The target was a JAB domain-containing protein from Hyphomicrobiales, possibly a single domain of it, and the binder was an antibody Fv.

Target sequence: MWLVLGLRSRGQGRRESGAFLLGKWNGSTGRVKRVVFYDDLDPNAYQHGIITFHGHGLAALWAICRNTGLEVLADCHTHGNQNTGQSVTDQRNPMIPEVGHVALIFPHFAHMAPWTARGVGVHQYLGSFRWCRHDKDGLSDRIRLLLW

Starting heavy and light chains: VH: QVQLQQSDAELVKPGASVKISCKASGYTFTDYYMHWAKQKPEQGLEWIGYIDPGDDDTKYNEKFKGKATLTADKSSSTAYMQLNSLTSEDSAVYFCKREGLAHWGQGTTLTVSS VL: DIQMTQSPASLSVSVGETVTITCRASENIYDILAWYQQKQGKSPQLLVYAADKLFDGVPSRFSGSGSGTQYSLKINSLQSEDFGSYYCQHAQDFILTFGGGTRLEIK

The two are predicted to dock like this:
Amino acid sequence: MWLVLGLRSRGQGRRESGAFLLGKWNGSTGRVKRVVFYDDLDPNAYQHGIITFHGHGLAALWAICRNTGLEVLADCHTHGNQNTGQSVTDQRNPMIPEVGHVALIFPHFAHMAPWTARGVGVHQYLGSFRWCRHDKDGLSDRIRLLLW
Amino acid sequence: QVQLQQSDAELVKPGASVKISCKASGYTFTDYYMHWAKQKPEQGLEWIGYIDPGDDDTKYNEKFKGKATLTADKSSSTAYMQLNSLTSEDSAVYFCKREGLAHWGQGTTLTVSS
Amino acid sequence: DIQMTQSPASLSVSVGETVTITCRASENIYDILAWYQQKQGKSPQLLVYAADKLFDGVPSRFSGSGSGTQYSLKINSLQSEDFGSYYCQHAQDFILTFGGGTRLEIK
């Protein structure tokens, strides 16, 4: 999946990177149709080694959604290690603060096989800065990531 | 284990239509896009388009809009490409390719001859 | 739309020589590049993915390199089975873009 390769390359082996996954819902399953990387919306998204994403980047994202008819199915970002749980910062700063929204966390700055979602953390927003974590392989039931 | 078996070579007259098949096995058909590509003799590969067999969503290279129509049959795990209004410029080998790096059909040779 | 320019279009070389084939992208493609070998009458076979990762079973005389807009496939100590055509491929938003190809012929 070029999502993994894009996250890895943009992270340069030393910083977190991220993207929005756009697509269509088929029942409770999202089918990804387009990937929009954070730094394509906001060139300063990775300043200071952390992801910072501001309102003008969200406005650009919504313009893409209007023009394509696609919805935001999930956001994702990388961690530098094997831990795909959310940090306190992740939990307090939902990229899309809507109940039901999915956040994906990729390990090792996305240094992983590009054709598998194995090892990706899957988190769903419950509101009021609370999240639930889905078990491994739950990704196929929530967001369909198409492999390269 | 993953296999993409394409239909046999076709010899057709100008103005006709043809439907080339690509039968998939060894994986869940609806989990991967199916791509199609054209290769004329002594020429490179051209991407035609894709279909998402899960929801029948398609995208076409602009050069092939109106020429090619991509469909999929979930029950038989088979993708199809129909080519319309054939001319000698459509004579080529056509490949199906599963999304991913390594899985191609064996190719289907189409000869359009007057 | 991203364009891939592959060079040279053809090469005539001898067994044992070293060959370099290049692909240039019209914009940064973030290492999202694969190299394929195609023998006459056959489908393409994957050699390299992620710009520099060798696919399983591919001989170590093949290597990929590059970043940004410029990528290369190198074949060291060319063998008789290495003659054929070579293609680079990029993918973005499920759109595939192929390089124009390089025909590698025995001298």

Numbering is sequential along each chain, and binder residues are marked heavy or light. The target's site combined a basic strand (R31, K33, R34) and R144 with a hydrophobic surface (W2, L5, P114, W115, L146, W148) and helical S9 and R10. Heavy-chain aspartates initially paired with R31, K33 and R144, while the light chain covered much of the hydrophobic surface. All structures and binding effects here were computed, not measured, and may be mistaken.

## Step 1: light D93N

Light D93 formed a salt bridge with target R34 and a hydrogen bond to the V35 backbone. Relative to the starting design, D93N was predicted to favor complex formation. The asparagine lost the salt bridge but kept the hydrogen bond and rested against R34 and W2, suggesting that charge was unnecessary here. This became the working design.

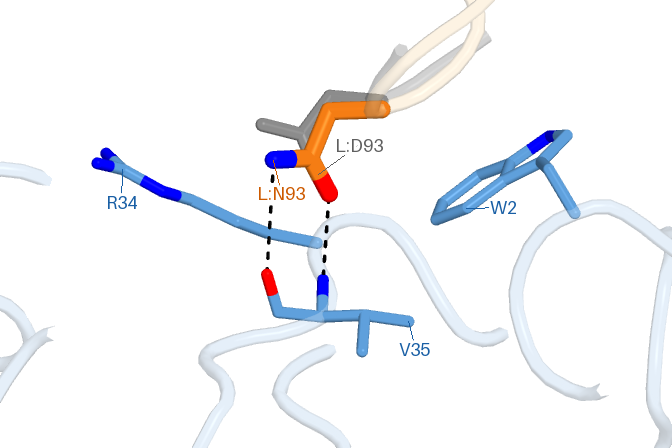
Light D93N beside target W2, R34 and V35, with the old side chain gray, the new one orange and target residues blue. Throughout, dashed lines are the polar contacts of just the one model drawn; the text follows the consensus of the predictions, so the two can differ.

## Step 2: heavy E99F

Heavy E99 only grazed target W2, L146, L147 and W148. E99F left an about equally good binder in the prediction. The ring settled against W2, L147 and W148, a reasonable chemical match that brought no evident gain, and it was not kept.

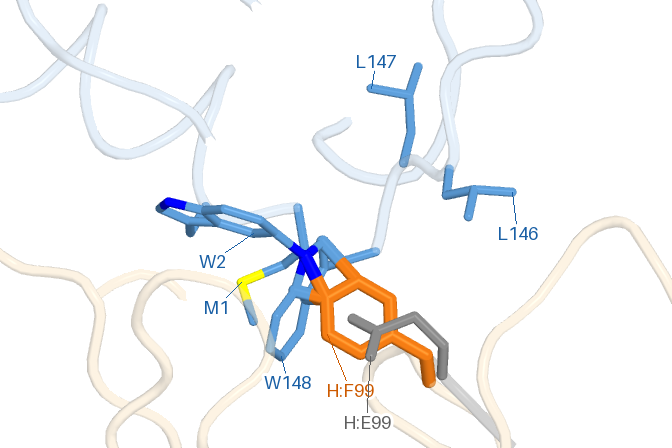
Heavy E99F with target M1, W2, L146, L147 and W148.

## Step 3: heavy D52E/G100S, light A91D

Heavy D52 bridged target R31 and K33, heavy G100 brushed L147, and light A91 brushed W2. With these replacements, the binder was expected to bind far less avidly. No reliable complex emerged, so contacts could not explain the loss, and the set was dropped.

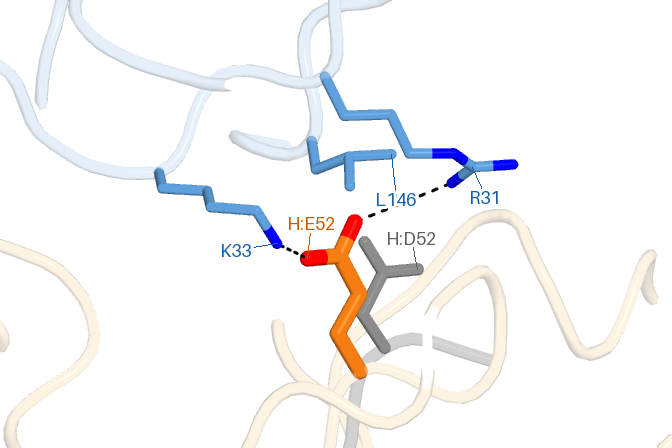
Heavy D52E with target R31, K33 and L146.

## Step 4: heavy Y33D/D52H, light N93G

Heavy Y33 hydrogen-bonded to target K33 and the V32 backbone and leaned on L146. Heavy D52 paired with R31 and K33, and light N93 held the V35 backbone. For this variant, predicted affinity declined steeply. Its placement was uncertain, but removing an aromatic ring, a paired charge and an amide together plausibly cost too much. None was retained.

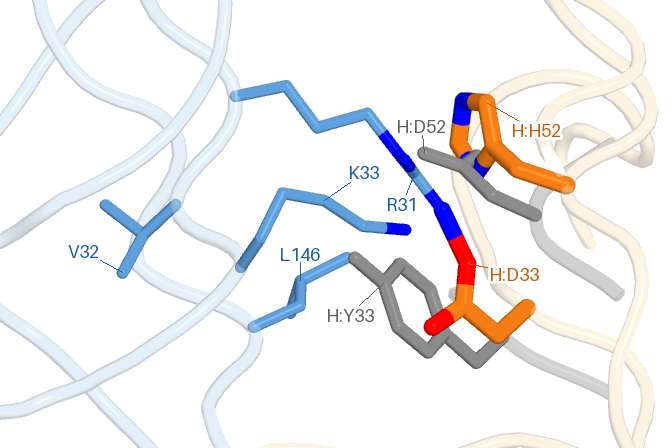
Heavy Y33D/D52H with target R31, V32, K33 and L146.

## Step 5: heavy D57K/L101R

Heavy D57 made a salt bridge with target K33, and heavy L101 lay against M1. Computed affinity following D57K/L101R turned out much lower, and the pair was discarded. The binding geometry was again unresolved. Lysine might have repelled K33, and arginine might have suited the nonpolar M1 poorly.

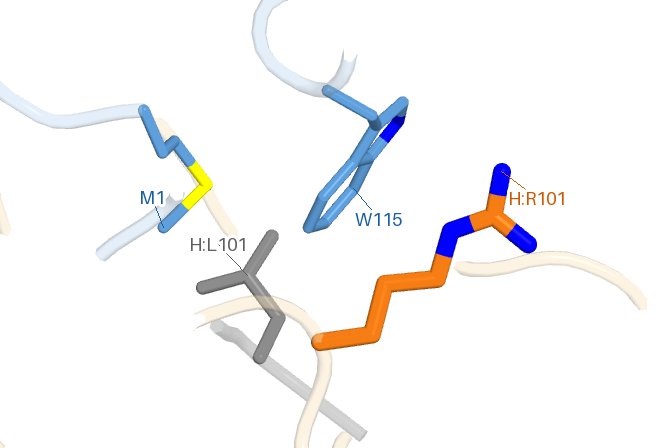
Heavy L101R with target M1 and W115.

## Step 6: heavy D57Q/G100A, light Y30N

Heavy D57 paired with target K33 and heavy G100 skimmed L147, while light Y30 covered S9 and R10, with a backbone hydrogen bond to S9. Relative to the working design, the combination was predicted to disfavor complex formation strongly. Heavy Q57 offered K33 a hydrogen bond in place of the salt bridge, heavy A100 grazed M1, and light N30 retained only R10. Heavy Y33 and light F94 also left L146. These losses probably added up, and the set was rejected.

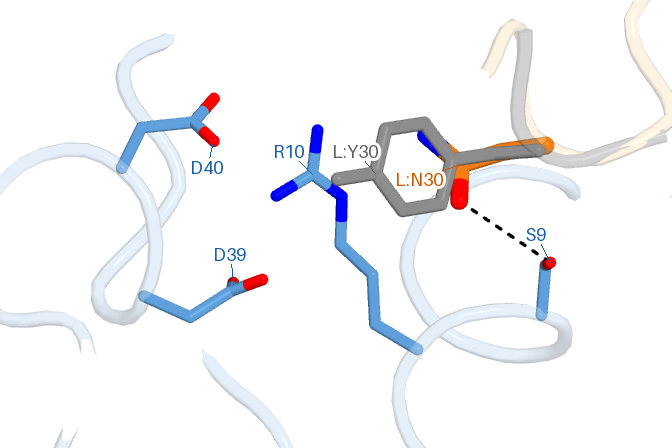
Light Y30N with target S9, R10, D39 and D40.

## Step 7: heavy E99V, light N93W

Heavy E99 lay at the edge of target W2 and L146 to W148, and light N93 touched W2, R34 and the V35 backbone. The replacements left a much weaker binder in the model and were not kept. Heavy V99 met W2, and light W93 lay on R34 and V35 with the hydrogen bond intact, but light F94 lost L146. The bulky indole may have disturbed its loop, although the contacts hardly explained so large a drop.

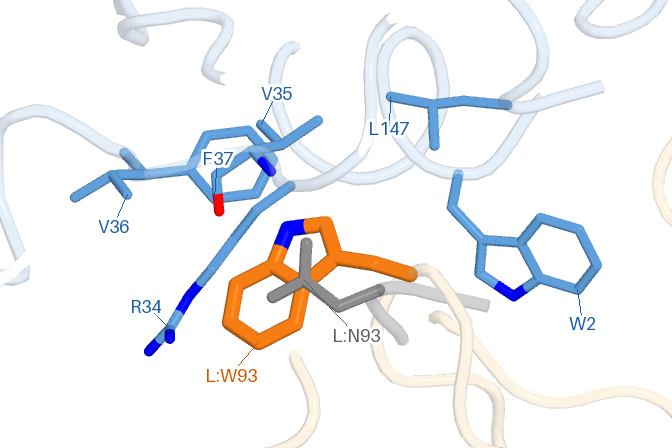
Light N93W with target W2, R34, V35, V36, F37 and L147.

## Step 8: heavy L101P, light A50G/A91E

Heavy L101 rested on target M1 and light A50 on L5, while light A91 scarcely reached W2. With these replacements, the binder was expected to bind more avidly. Heavy P101 kept M1, light G50 eased off L5, and light E91 lay against W2 and hydrogen-bonded to it. Light D31, I32 and F55 gained contacts with S9, G6 and W115, respectively. The light chain seemed to seat more closely, though no replacement could be credited alone. All three entered the working design.

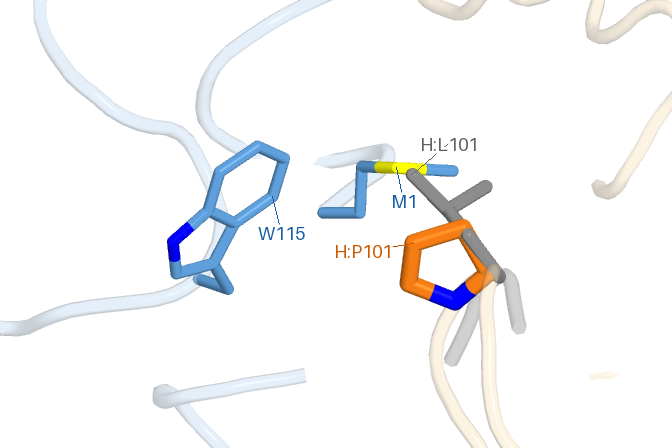
Heavy L101P with target M1 and W115.

## Step 9: heavy T30E/D52Y, light F94L

Heavy T30 made a backbone hydrogen bond to target R31, heavy D52 bridged R31 and K33, and light F94 lay on W2 and K33. For this variant, modelled affinity declined sharply. Heavy E30 had no persistent partner, heavy Y52 merely rested on R31, and light L94 kept only W2. Heavy Y33 also lost its bond to V32. A new salt bridge from heavy E99 to R31 apparently could not offset the loosened grip on the strand, and the set was dropped.

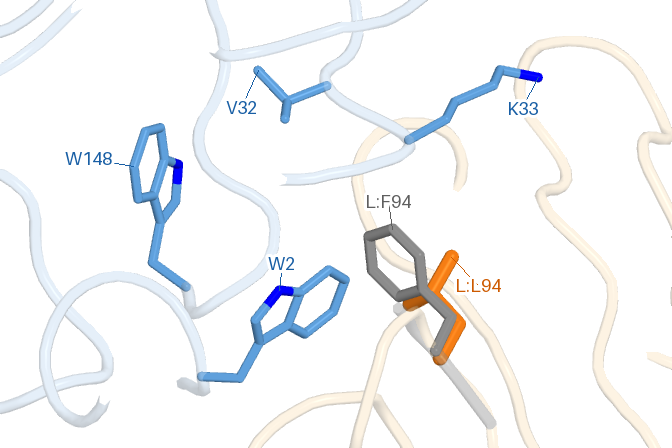
Light F94L with target W2, V32, K33 and W148.

## Step 10: heavy D31Y

Heavy D31 formed a salt bridge with target R144. Predicted affinity following D31Y turned out essentially unchanged. Tyrosine lay against R144 and hydrogen-bonded to it, so either the new interactions compensated or the salt bridge had contributed little. Aspartate stayed.

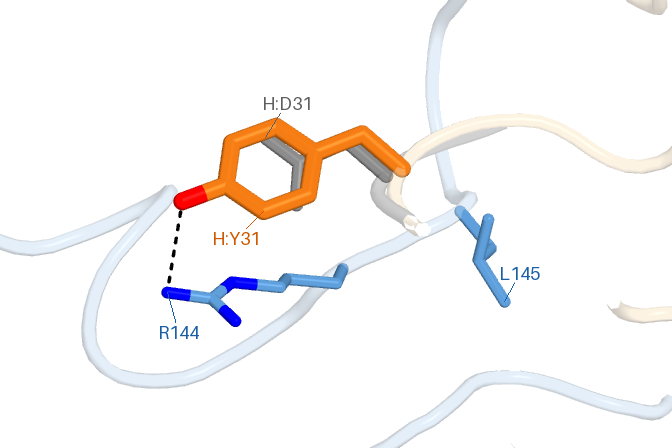
Heavy D31Y with target R144 and L145.

## Step 11: light I32L

Light I32 sat against target W2, L5 and G6. In the model, I32L seemed to leave complex formation unaffected. Leucine kept W2 and L5 but lost G6, amid small gains and losses elsewhere. Either aliphatic shape appeared to suit this patch, and isoleucine was retained.

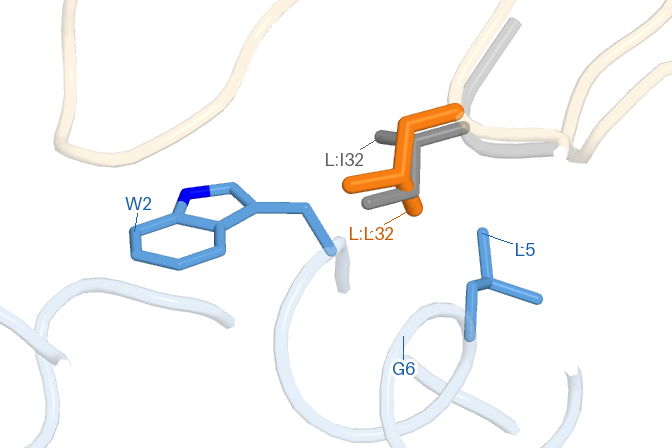
Light I32L with target W2, L5 and G6.

## Step 12: heavy G54F/E99F

Heavy G54 was just within reach of target N26 and R31, as was heavy E99 of W2 and W148. G54F/E99F gave a stronger binder in the prediction. Heavy F54 spread over N26, T29, R31 and L146, and heavy F99 nestled among M1, P114, W115 and W148. Heavy Y33 gained a backbone-to-backbone hydrogen bond with W148, and the backbone bond to R31 passed from heavy T30 to heavy D31.

The rings probably filled underused space. The neutral result for E99F in step 2 hinted that G54F mattered, but the background and heavy F99's contacts had since changed, so the credit could not be divided. Both joined the working design.

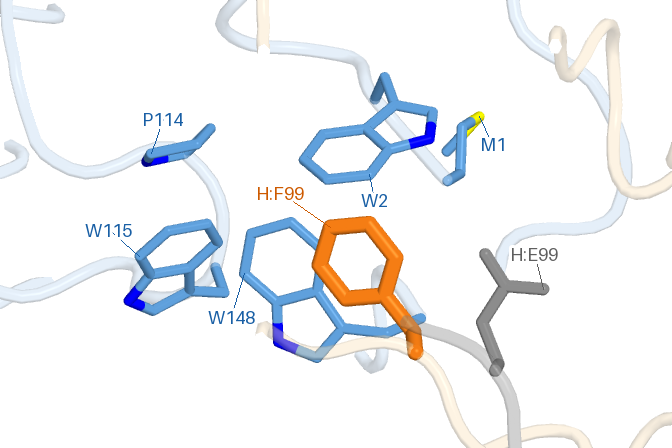
Heavy E99F with target M1, W2, P114, W115 and W148.

## Step 13: heavy T30E, light K53Q

Heavy T30 now only brushed target R31 and L146, and light K53 lay against the similarly charged R8. With both replaced, the binder was expected to bind much as before. Heavy E30 remained peripheral and light Q53 still touched R8, suggesting that the repulsion had been minor. Neither was adopted.

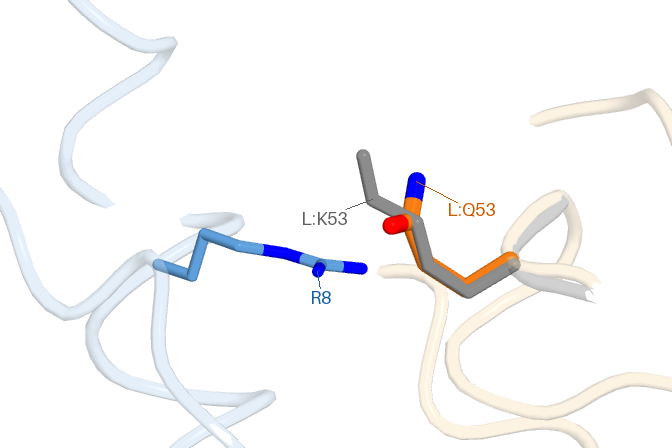
Light K53Q with target R8.

## Step 14: heavy T30N

Heavy T30 still had only glancing contact with target R31 and L146. For the T30N variant, computed affinity held steady. Asparagine just reached R31, consistent with a position at the rim of the interface, and threonine stayed.

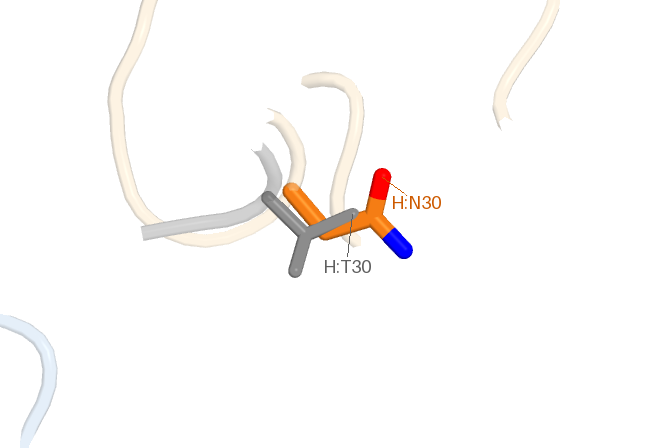
Heavy T30N, with no target residue near enough to be drawn.

## Step 15: heavy Y32L, light Y49W

Heavy Y32 rested on target W148, and the framework residue light Y49 on P114 and W115. Predicted affinity following these replacements turned out lower. Heavy L32 kept W148 and light W49 added L5, but light L46 lost W115. Leucine may have matched W148 less well, or the larger indole may have crowded its neighbors. Both tyrosines were kept.

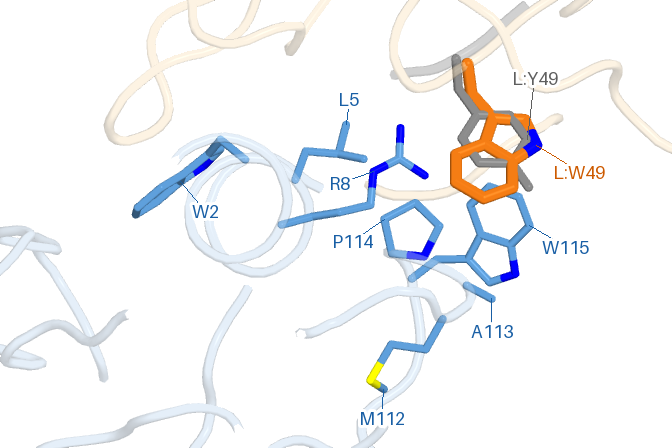
Light Y49W with target W2, L5, R8, M112, A113, P114 and W115.

## Step 16: heavy Y32E/D55P, light D31I

Heavy Y32 lay on target W148, heavy D55 paired with K33, and light D31 touched S9. Relative to the working design, the combination was predicted to disfavor complex formation. Light I31 kept S9, but heavy E32 barely met W148, heavy P55 gave up the salt bridge, and heavy Y33 came away from W148. Weaker contact at both W148 and K33 was the likely cause, and the set was discarded.

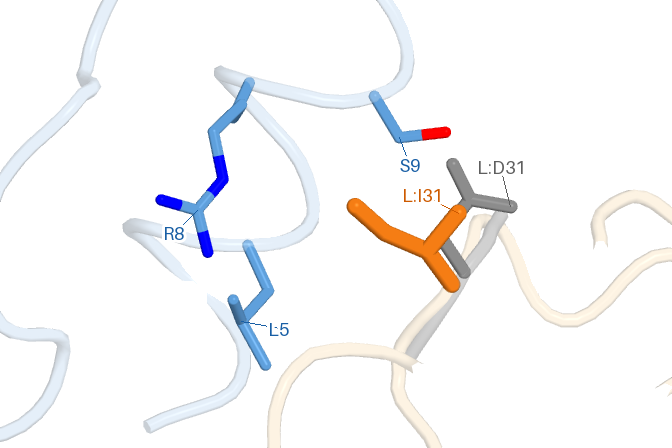
Light D31I with target L5, R8 and S9.

## Step 17: heavy D31S

Heavy D31 paired with target R144, touched L146 and made a backbone hydrogen bond to R31. D31S left an about equally good binder in the calculation and was not adopted. Serine kept only the backbone bond, which, together with D31Y, suggested that the R144 salt bridge was dispensable.

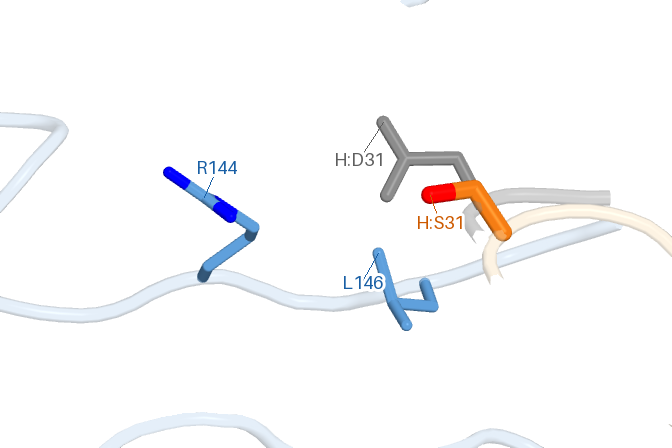
Heavy D31S with target R144 and L146.

## What the predictions favored

The best design was that of step 12, carrying heavy G54F/E99F/L101P and light A50G/A91E/D93N. It was predicted to bind far better than the start, with a confidently modelled interface.

Final sequences: VH: QVQLQQSDAELVKPGASVKISCKASGYTFTDYYMHWAKQKPEQGLEWIGYIDPFDDDTKYNEKFKGKATLTADKSSSTAYMQLNSLTSEDSAVYFCKRFGPAHWGQGTTLTVSS VL: DIQMTQSPASLSVSVGETVTITCRASENIYDILAWYQQKQGKSPQLLVYGADKLFDGVPSRFSGSGSGTQYSLKINSLQSEDFGSYYCQHEQNFILTFGGGTRLEIK

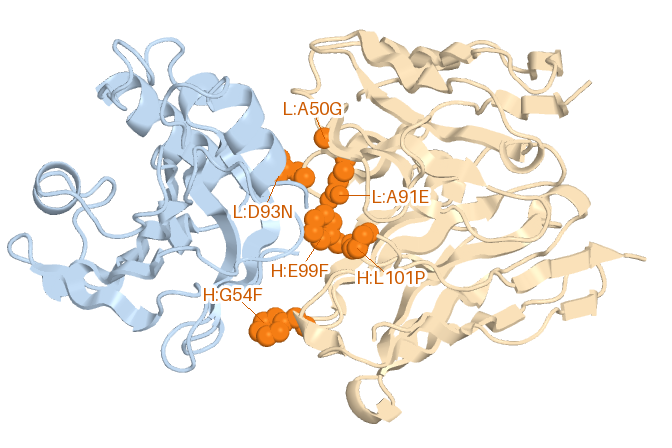
The whole final complex, with the target pale blue, the binder pale orange and side chains differing from the start as orange spheres.

The predictions favored acidic residues at heavy 52, 55 and 57, facing target R31 and K33, beside an aromatic ring at heavy 54. Around target W148, W115 and P114, they favored aromatics at heavy 32, 33 and 99 and light 49 and 94, with heavy P101 alongside. Target W2 was served by an aliphatic residue at light 32 and a hydrogen-bonding glutamate at light 91. Light Y30 held S9 and R10, and a neutral amide at light 93 suited R34 and the V35 backbone.

Heavy 30 and 31 and light 53 appeared tolerant, and salt bridges to R34 and R144 seemed unnecessary. Most of the other preferences rested on grouped replacements and were less certain individually. With that caveat, the predictions argued against altering the aspartates around K33, even to glutamate at heavy 52, against removing the interface's aromatic rings, and against tryptophan at light 49 or 93.